The target was an immunity 22 family protein from an unclassified Niallia.

Target sequence: MGNPGVMSLWIGNFKTKNNLKEYIEIKLDEVGDRIQSEFMNDFGMDFTSYNQDLLEISFRAVPTASLTTLLSGSSYESVILLQFVEHYGEVFSETYDSVIKL

Starting minibinder: MKFKLKNSKHEFEFIFLSFNDDDDEIFFFIVEFPKDDDGNSMQMLIAGSKDDFEISETRDDDGKLILYIKFGNLTLILEEV

This is the structural model for those sequences.
């Protein structure tokens, strides 16, 4: 059971959608045990707390600097997103094409 | 100040923001990774009500800060570099 009151997202840039897919891919070793993805390793996650079935990714052909555009169609609570936009700003200094959310 | 996630090779800048809204305090955690040589980059954004987080701090033997940020099923361990 996730925590519905917490927005957990990663935004970034990848050359292709396949690069993003490879980044989050869970592979098996020679014995058949799961190998953590590069995503998990980069953010210090392990399989005791991480559930790949909850992971959602998106990739945009045209990158955007707008947080609200990046999260369009997301199931996150709009109140939290609006509070962030109101106090931090909605436009990043760079554009991004990729979103990973848990 | 720079941090490293435990078990990660990446050093990053950590940004913490909080806002009050009608008796609720909203926490935002932003972790910004630099671009790699291939142009790939990633930032982590975690946001929610203060009550959804459990945050603690300690120091290692060298006096460097260690932060534990727990939310849902995840625990992030940030070690000062």
């Amino acid at each position: 059971m996730g925590n519905p009151g917490v927005m957990s997202l990663w935004i970034g840039n990848f050359k292709t959608k396949n690069n993003l897919k490879e980044y989050i891919e869970i592979k098996l070793d020679e014995v058949g045990d799961r190998i953590q993805s590069e995503f998990m390793n980069d953010f210090g996650m392990d399989f005791t707390s991480y559930n790949q079935d909850l992971l959602e990714i998106s990739f945009r052909a045209v990158p955007t600097a707008s947080l609200t555009t990046l999260l369009s169609g997301s199931s996150y609570e709009s109140v939290i997103l609006l509070q962030f936009v109101e106090h931090y700003g909605e436009v990043f200094s760079e554009t991004y094409d990729s979103v990973i959310k848990l | 100040m720079k941090f490293k996630l435990k078990n990660s090779k990446h050093e990053f800048e950590f940004i913490f923001l909080s806002f009050n809204d009608d008796d609720d305090e909203i926490f935002f955690f932003i972790v910004e990774f630099p671009k790699d040589d291939d142009g790939n980059s990633m930032q982590m954004l975690i946001a929610g009500s203060k009550d959804d987080f459990e945050i603690s701090e300690t120091r290692d033997d060298d006096g460097k800060l260690i932060l534990y940020i727990k939310f849902g099923n995840l625990t992030l361990i940030l070690e000062e570099v």

All structures and binding outcomes here were predicted by computer, and none was measured.

## Design 1

The substitutions were F28S, L45K and F71M. Binder Phe28 had rested against target Gln83 and Phe84, Leu45 against target Phe84, and Phe71 against target Val6. Given these changes, the design was expected to fall short of its parent, the starting binder. Ser28 hydrogen-bonded to target His87, while Lys45 kept its backbone bond to target Leu9 but lay among target Ile11, Tyr88 and Phe92. Met71 still met target Val6. Uncovering target Phe84 and putting a charge in hydrophobic surroundings were plausible costs.

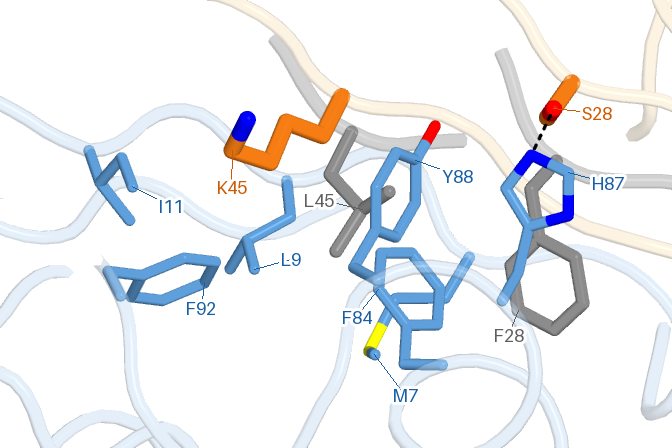
L45K and F28S near target Ile11, Phe84, His87, Tyr88 and Phe92, with old side chains gray, new ones orange and target residues blue. Dashes in these pictures mark polar contacts in a single prediction; only those that persist from model to model count as bonds in the text.

## Design 2

S8G and F19T replaced a serine hydrogen-bonded to the backbone of target Asp42 and a phenylalanine lying against target His87. Their computed effect was to leave affinity about unchanged, and the parent stayed. Thr19 still reached target His87. Binder Gly8 and His10 largely let go of target Asp42, perhaps offset by a new salt bridge from binder Lys9 to target Glu38.

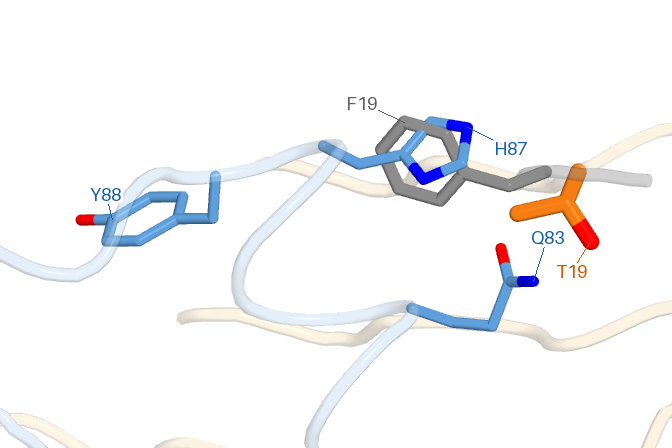
F19T beside target Gln83, His87 and Tyr88.

## Design 3

This design combined F28A, M44I and G48E. Binder Phe28 had covered target Gln83 and Phe84, Met44 had met target Trp10 and Phe43, and Gly48 had grazed target Gly5, Val6 and Ile80. With these substitutions, the binder was predicted to bind far worse, and they were dropped. No reliable complex emerged, so the cause was unclear, though two hydrophobic contacts had been altered at once.

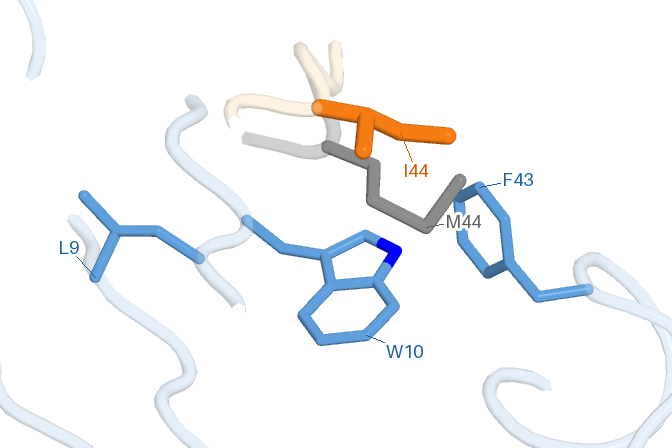
M44I beside target Leu9, Trp10 and Phe43.

## Design 4

I46V and F71W changed an isoleucine that skimmed target Val6, Met7 and Ser8 and a phenylalanine resting on target Val6. In a word, the prediction was better, and this design became the parent. Val46 remained a light contact, while Trp71 kept target Val6 and added a hydrogen bond to target Ser8. An indole offers both a broad face and a donor, which may explain the gain, although neither substitution was tried alone.

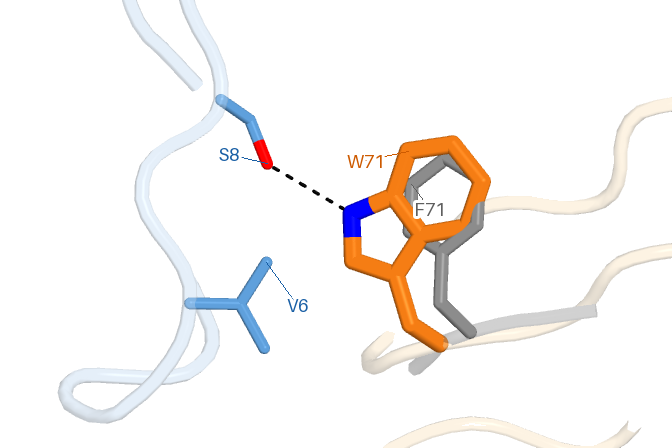
F71W beside target Val6 and Ser8.

## Design 5

L5M replaced a loop leucine that leaned on target Phe43. The substitution tended to leave modelled binding alone and was not kept. Met5 made the same contact, as might be expected of a similarly sized hydrophobic side chain.

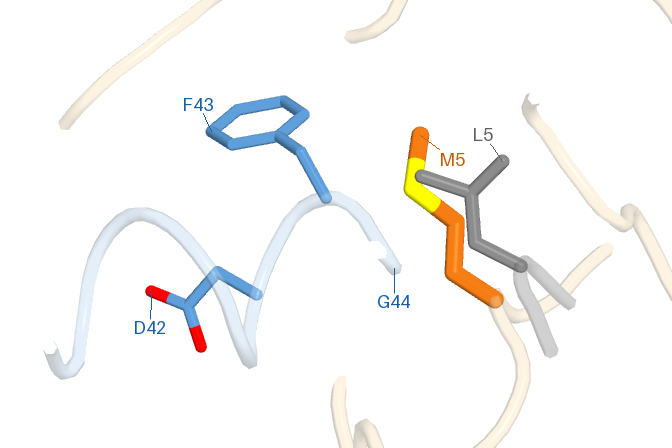
L5M beside target Asp42, Phe43 and Gly44.

## Design 6

D21N and V46M altered an aspartate hydrogen-bonded to target Gln83 and the valine lightly touching target Val6, Met7 and Ser8. Predicted affinity came out lower than the parent's, so the pair was discarded. Asn21 lost the hydrogen bond, Met46 only brushed target Met7, and binder Leu45 left target Phe92. A carboxylate may be the better acceptor for the glutamine, but the longer residue at binder position 46 could also have contributed.

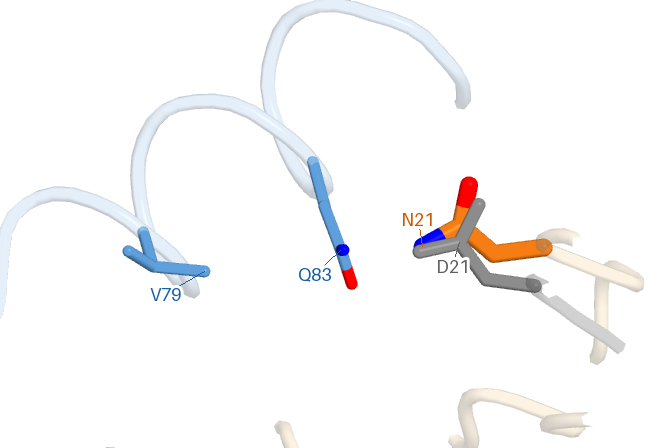
D21N beside target Val79 and Gln83.

## Design 7

The substitutions were F19L, M44E and L45A. Binder Phe19 had contacted target Gln83 and His87, Met44 target Trp10 and Phe43, and Leu45 target Ile11, Phe84 and Phe92. The design was expected to fall far short of the parent, which was retained. Its position on the target could not be modelled with confidence. Placing a charge against aromatic rings while trimming the neighboring leucine probably undermined the hydrophobic center.

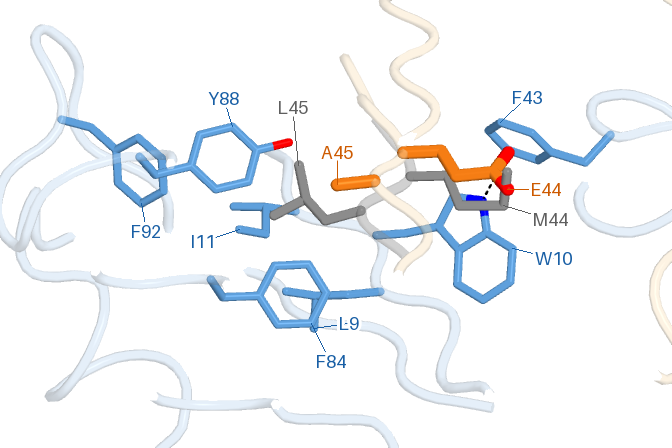
L45A and M44E among target Trp10, Ile11, Phe43, Phe84 and Phe92.

## Design 8

N7H, F28D and V46Q came together. Binder Asn7 had grazed target Asn41, Phe28 had lain on target Phe84, and Val46 had skimmed target Val6 through Ser8. The set sharply lowered computed affinity and was rejected. His7 stayed peripheral, Asp28 hydrogen-bonded to target His87, and Gln46 to target Ser8. These polar gains apparently could not repay losses that included the ring contact with target Phe84 and the bond from binder Asp21 to target Gln83.

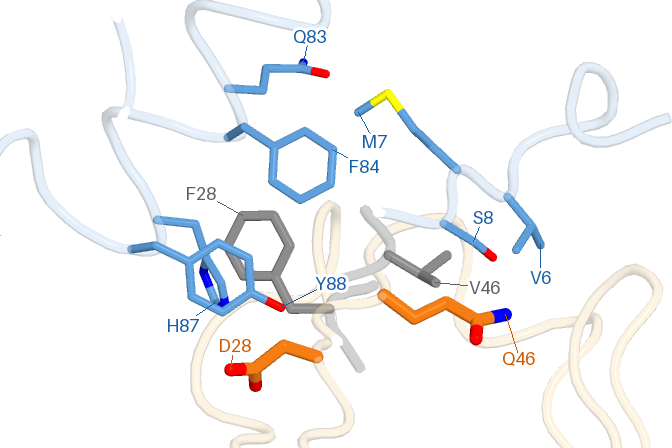
V46Q and F28D near target Val6, Ser8, Phe84, His87 and Tyr88.

## Design 9

L74Q replaced a leucine in loose contact with target Ser8, Trp10, Met45, Ser49 and Leu102. With it, the binder was predicted to bind about as before, and the parent stayed. Gln74 lightly touched most of the same residues, suggesting that this site could accept a polar side chain of similar bulk.

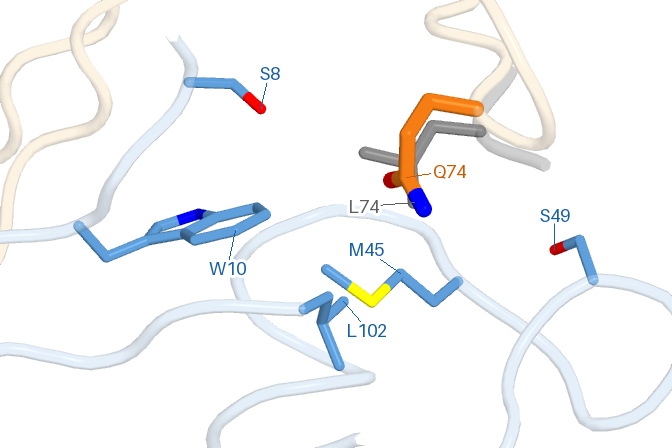
L74Q near target Ser8, Trp10, Met45, Ser49 and Leu102.

## Design 10

L74G changed the same leucine, with its loose contacts around target Trp10 and Met45. The one-word prediction was worse, and leucine was retained. Gly74 made no lasting contact, and binder Trp71 lost its hydrogen bond to target Ser8. Since glutamine had been tolerated, a side chain here probably helped by filling space or steadying the strand next to the tryptophan.

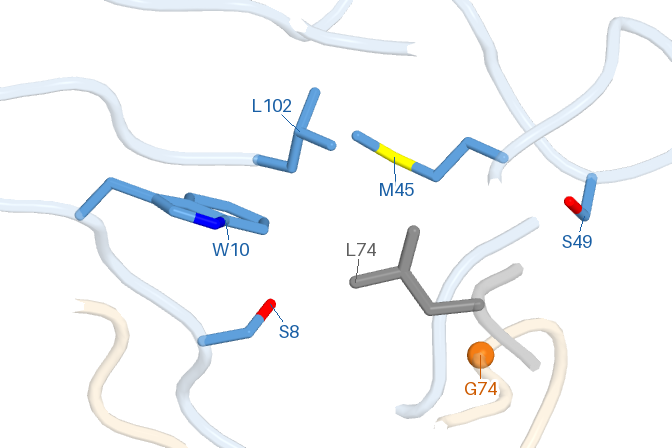
L74G near target Ser8, Trp10, Met45, Ser49 and Leu102.

## Design 11

S41E, V46Q and A47V all fell on the binder strand paired with the target. Binder Ser41 and Ala47 had made backbone bonds to target Asn13 and Met7 respectively, while Val46 had brushed target Val6 through Ser8. The combination greatly weakened modelled binding and was dropped. The backbone bonds survived, Gln46 again bonded to target Ser8, and Val47 reached target Ile80 and Phe84. However, Glu41 sat near the like-charged target Glu94, binder Leu45 left target Ile11, and binder Asp21 lost its bond to target Gln83. Repulsion and crowding were both possible causes.

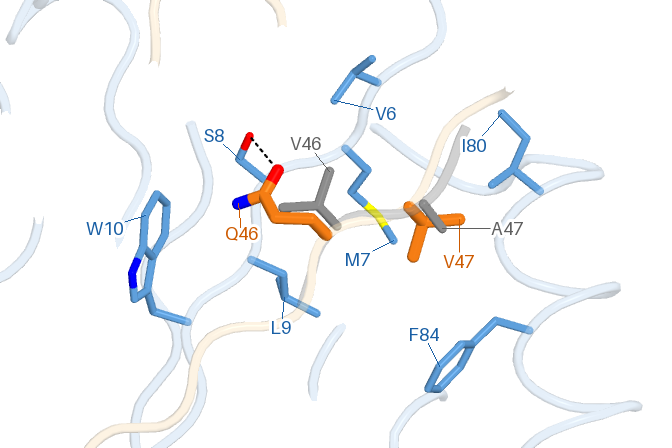
A47V and V46Q near target Met7, Ser8, Ile80 and Phe84.

## Design 12

S41Q, M42N and M44G changed the same strand. Binder Ser41 had paired with target Asn13, Met42 had nestled among target Trp10, Ile11, Gly12, Phe14, Tyr23, Phe43 and Ile100, and Met44 had met target Trp10 and Phe43. Predicted affinity was far below that of the parent, which stayed. No dependable binding arrangement was found, plausibly because both methionines had been withdrawn from the aromatic cluster.

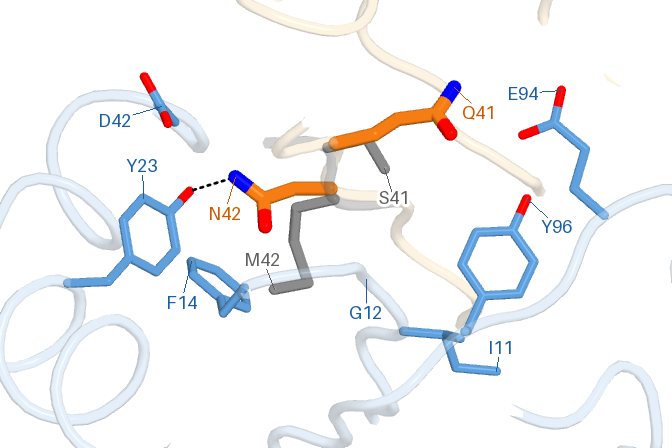
M42N and S41Q near target Ile11, Gly12, Phe14, Tyr23 and Glu94.

## Design 13

F19L and A47S replaced the ring against target Gln83 and His87 and the alanine against target Met7. The design was expected to bind less well than the parent and was set aside. Leu19 lost steady contact, Ser47 kept its backbone bond but now touched target Phe84, and binder Phe28 and Asp21 lost their holds on target Phe84 and Gln83. Threonine had been tolerated at binder position 19 in design 2, so a hydroxyl beside target Phe84 may have mattered more than the missing ring.

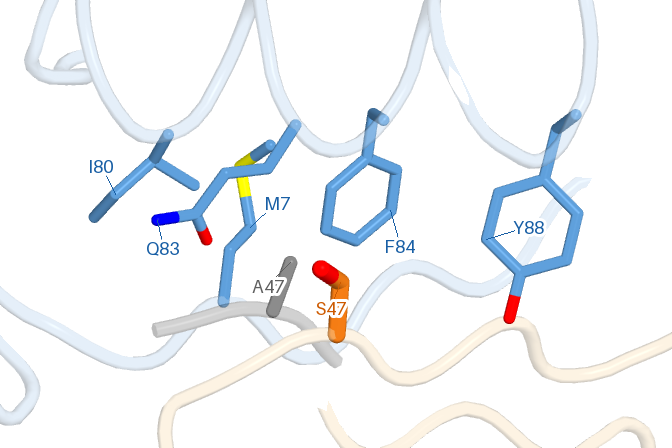
A47S beside target Met7, Ile80 and Phe84.

## Design 14

The substitutions were I30Y, N40F and M42E. Binder Ile30 had touched target Tyr88, Asn40 target Phe14, and Met42 the pocket around target Trp10, Phe14 and Phe43. Together they cut computed affinity steeply, and none was kept. The modelled complex was too uncertain to read contacts from. A carboxylate in the hydrophobic pocket was a likely cause, though either new ring might also have clashed.

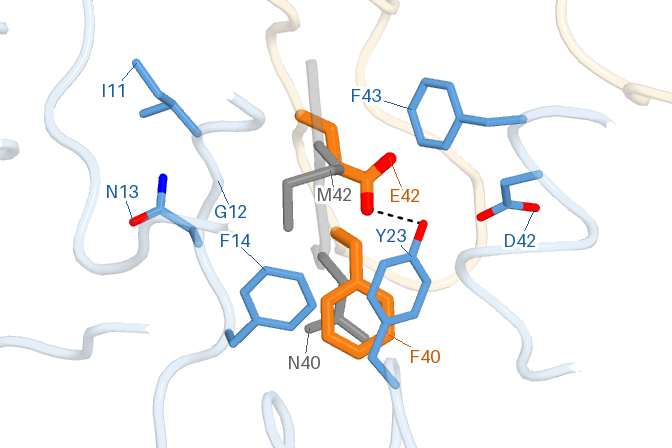
M42E and N40F near target Ile11, Phe14, Tyr23 and Phe43.

## Design 15

M44L replaced the methionine against target Trp10 and Phe43. With this substitution, the binder was predicted to bind better, and it became the parent. Leu44 kept both partners, while binder Val31 gained contact with target Phe43 and binder Leu74 settled against target Trp10. The more compact leucine probably let its neighbors close in. Isoleucine had appeared here only alongside other changes, so the two isomers could not be fairly compared.

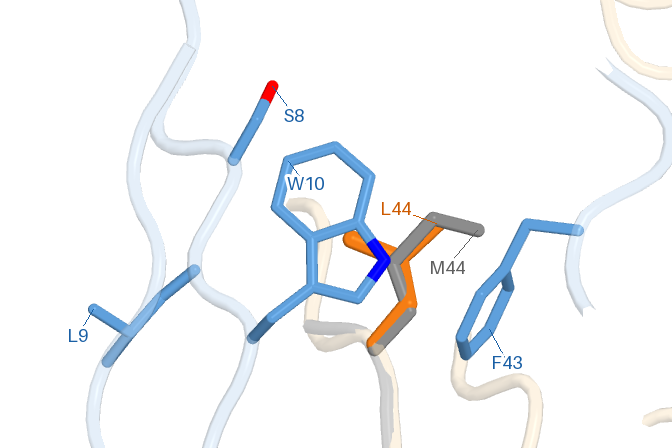
M44L beside target Ser8, Leu9, Trp10 and Phe43.

## Design 16

I30N and Q43F changed an isoleucine against target Tyr88 and a glutamine that lay along target Ile11 and hydrogen-bonded to target Tyr96. The prediction, in a word, was worse, so the parent stood. Asn30 still met target Tyr88 and Phe43 of the binder kept its pairing with target Ile11, but the bond to target Tyr96 disappeared, as did that from binder Asp21 to target Gln83. The lost bonds and the polar replacement for isoleucine may both have counted.

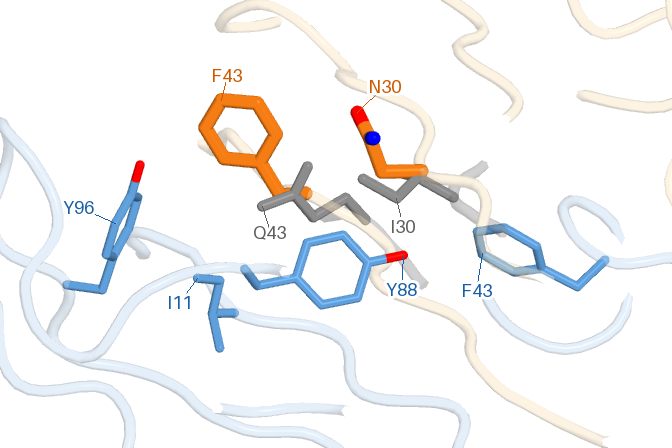
Q43F and I30N near target Ile11, Tyr88 and Tyr96.

## Design 17

L5N, D24R and G72D came together. Binder Leu5 had leaned on target Phe43, Asp24 had made no consistent contact, and Gly72 had grazed target Asn3. The combination improved modelled binding and was kept. Arg24 formed a salt bridge with target Glu77, and Asp72 met target Gly2 and bonded to the backbone of target Asn3. Asn5 only brushed target Asn41 through Gly44. The new polar links at the rim probably outweighed the reduced contact with target Phe43, though no substitution was isolated.

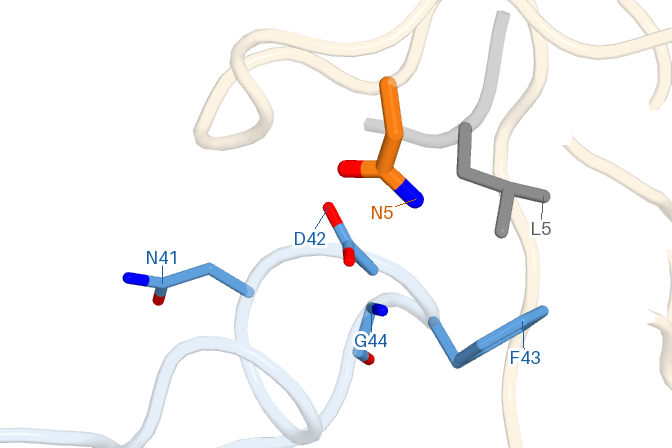
L5N beside target Asn41, Asp42, Phe43 and Gly44.

## What the predictions favored

Design 17 was the best overall and was predicted to bind far better than the start, with a confidently modelled interface. It carried L5N, D24R, M44L, I46V, F71W and G72D.

Final sequence: MKFKNKNSKHEFEFIFLSFNDDDREIFFFIVEFPKDDDGNSMQLLVAGSKDDFEISETRDDDGKLILYIKWDNLTLILEEV

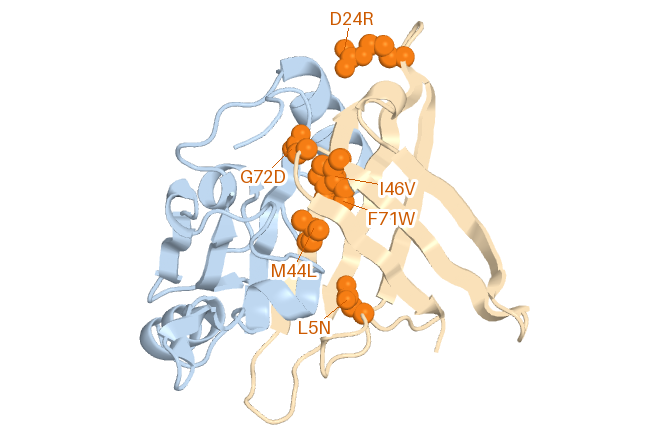
The whole final complex, with the target pale blue, the binder pale orange and side chains that differ from the start as orange spheres.

The predictions favored a binder strand, residues 41 to 47, paired by its backbone with target Met7 through Asn13. Binder Met42 and Leu44 supplied hydrophobic bulk around target Trp10 and Phe43, while Leu45 and Phe28 covered target Phe84 and its neighbors. Small residues, valine and alanine, were preferred at binder positions 46 and 47. Of the gains, only leucine at 44 was isolated.

Around that core, the favored binder had Trp71 at target Val6 and Ser8, Gln43 at target Tyr96, Arg24 at target Glu77, Asp72 at target Asn3, and Asp21 at target Gln83, whose bond vanished in many designs predicted to be weaker. Binder positions 5, 8 and 19 appeared more forgiving, and 74 accepted leucine or glutamine but not glycine. The changes to avoid, judging mostly from combined substitutions, were charged, polar or very small side chains at binder positions 28, 42, 44 and 45, longer ones at 46, and an acid near target Glu94.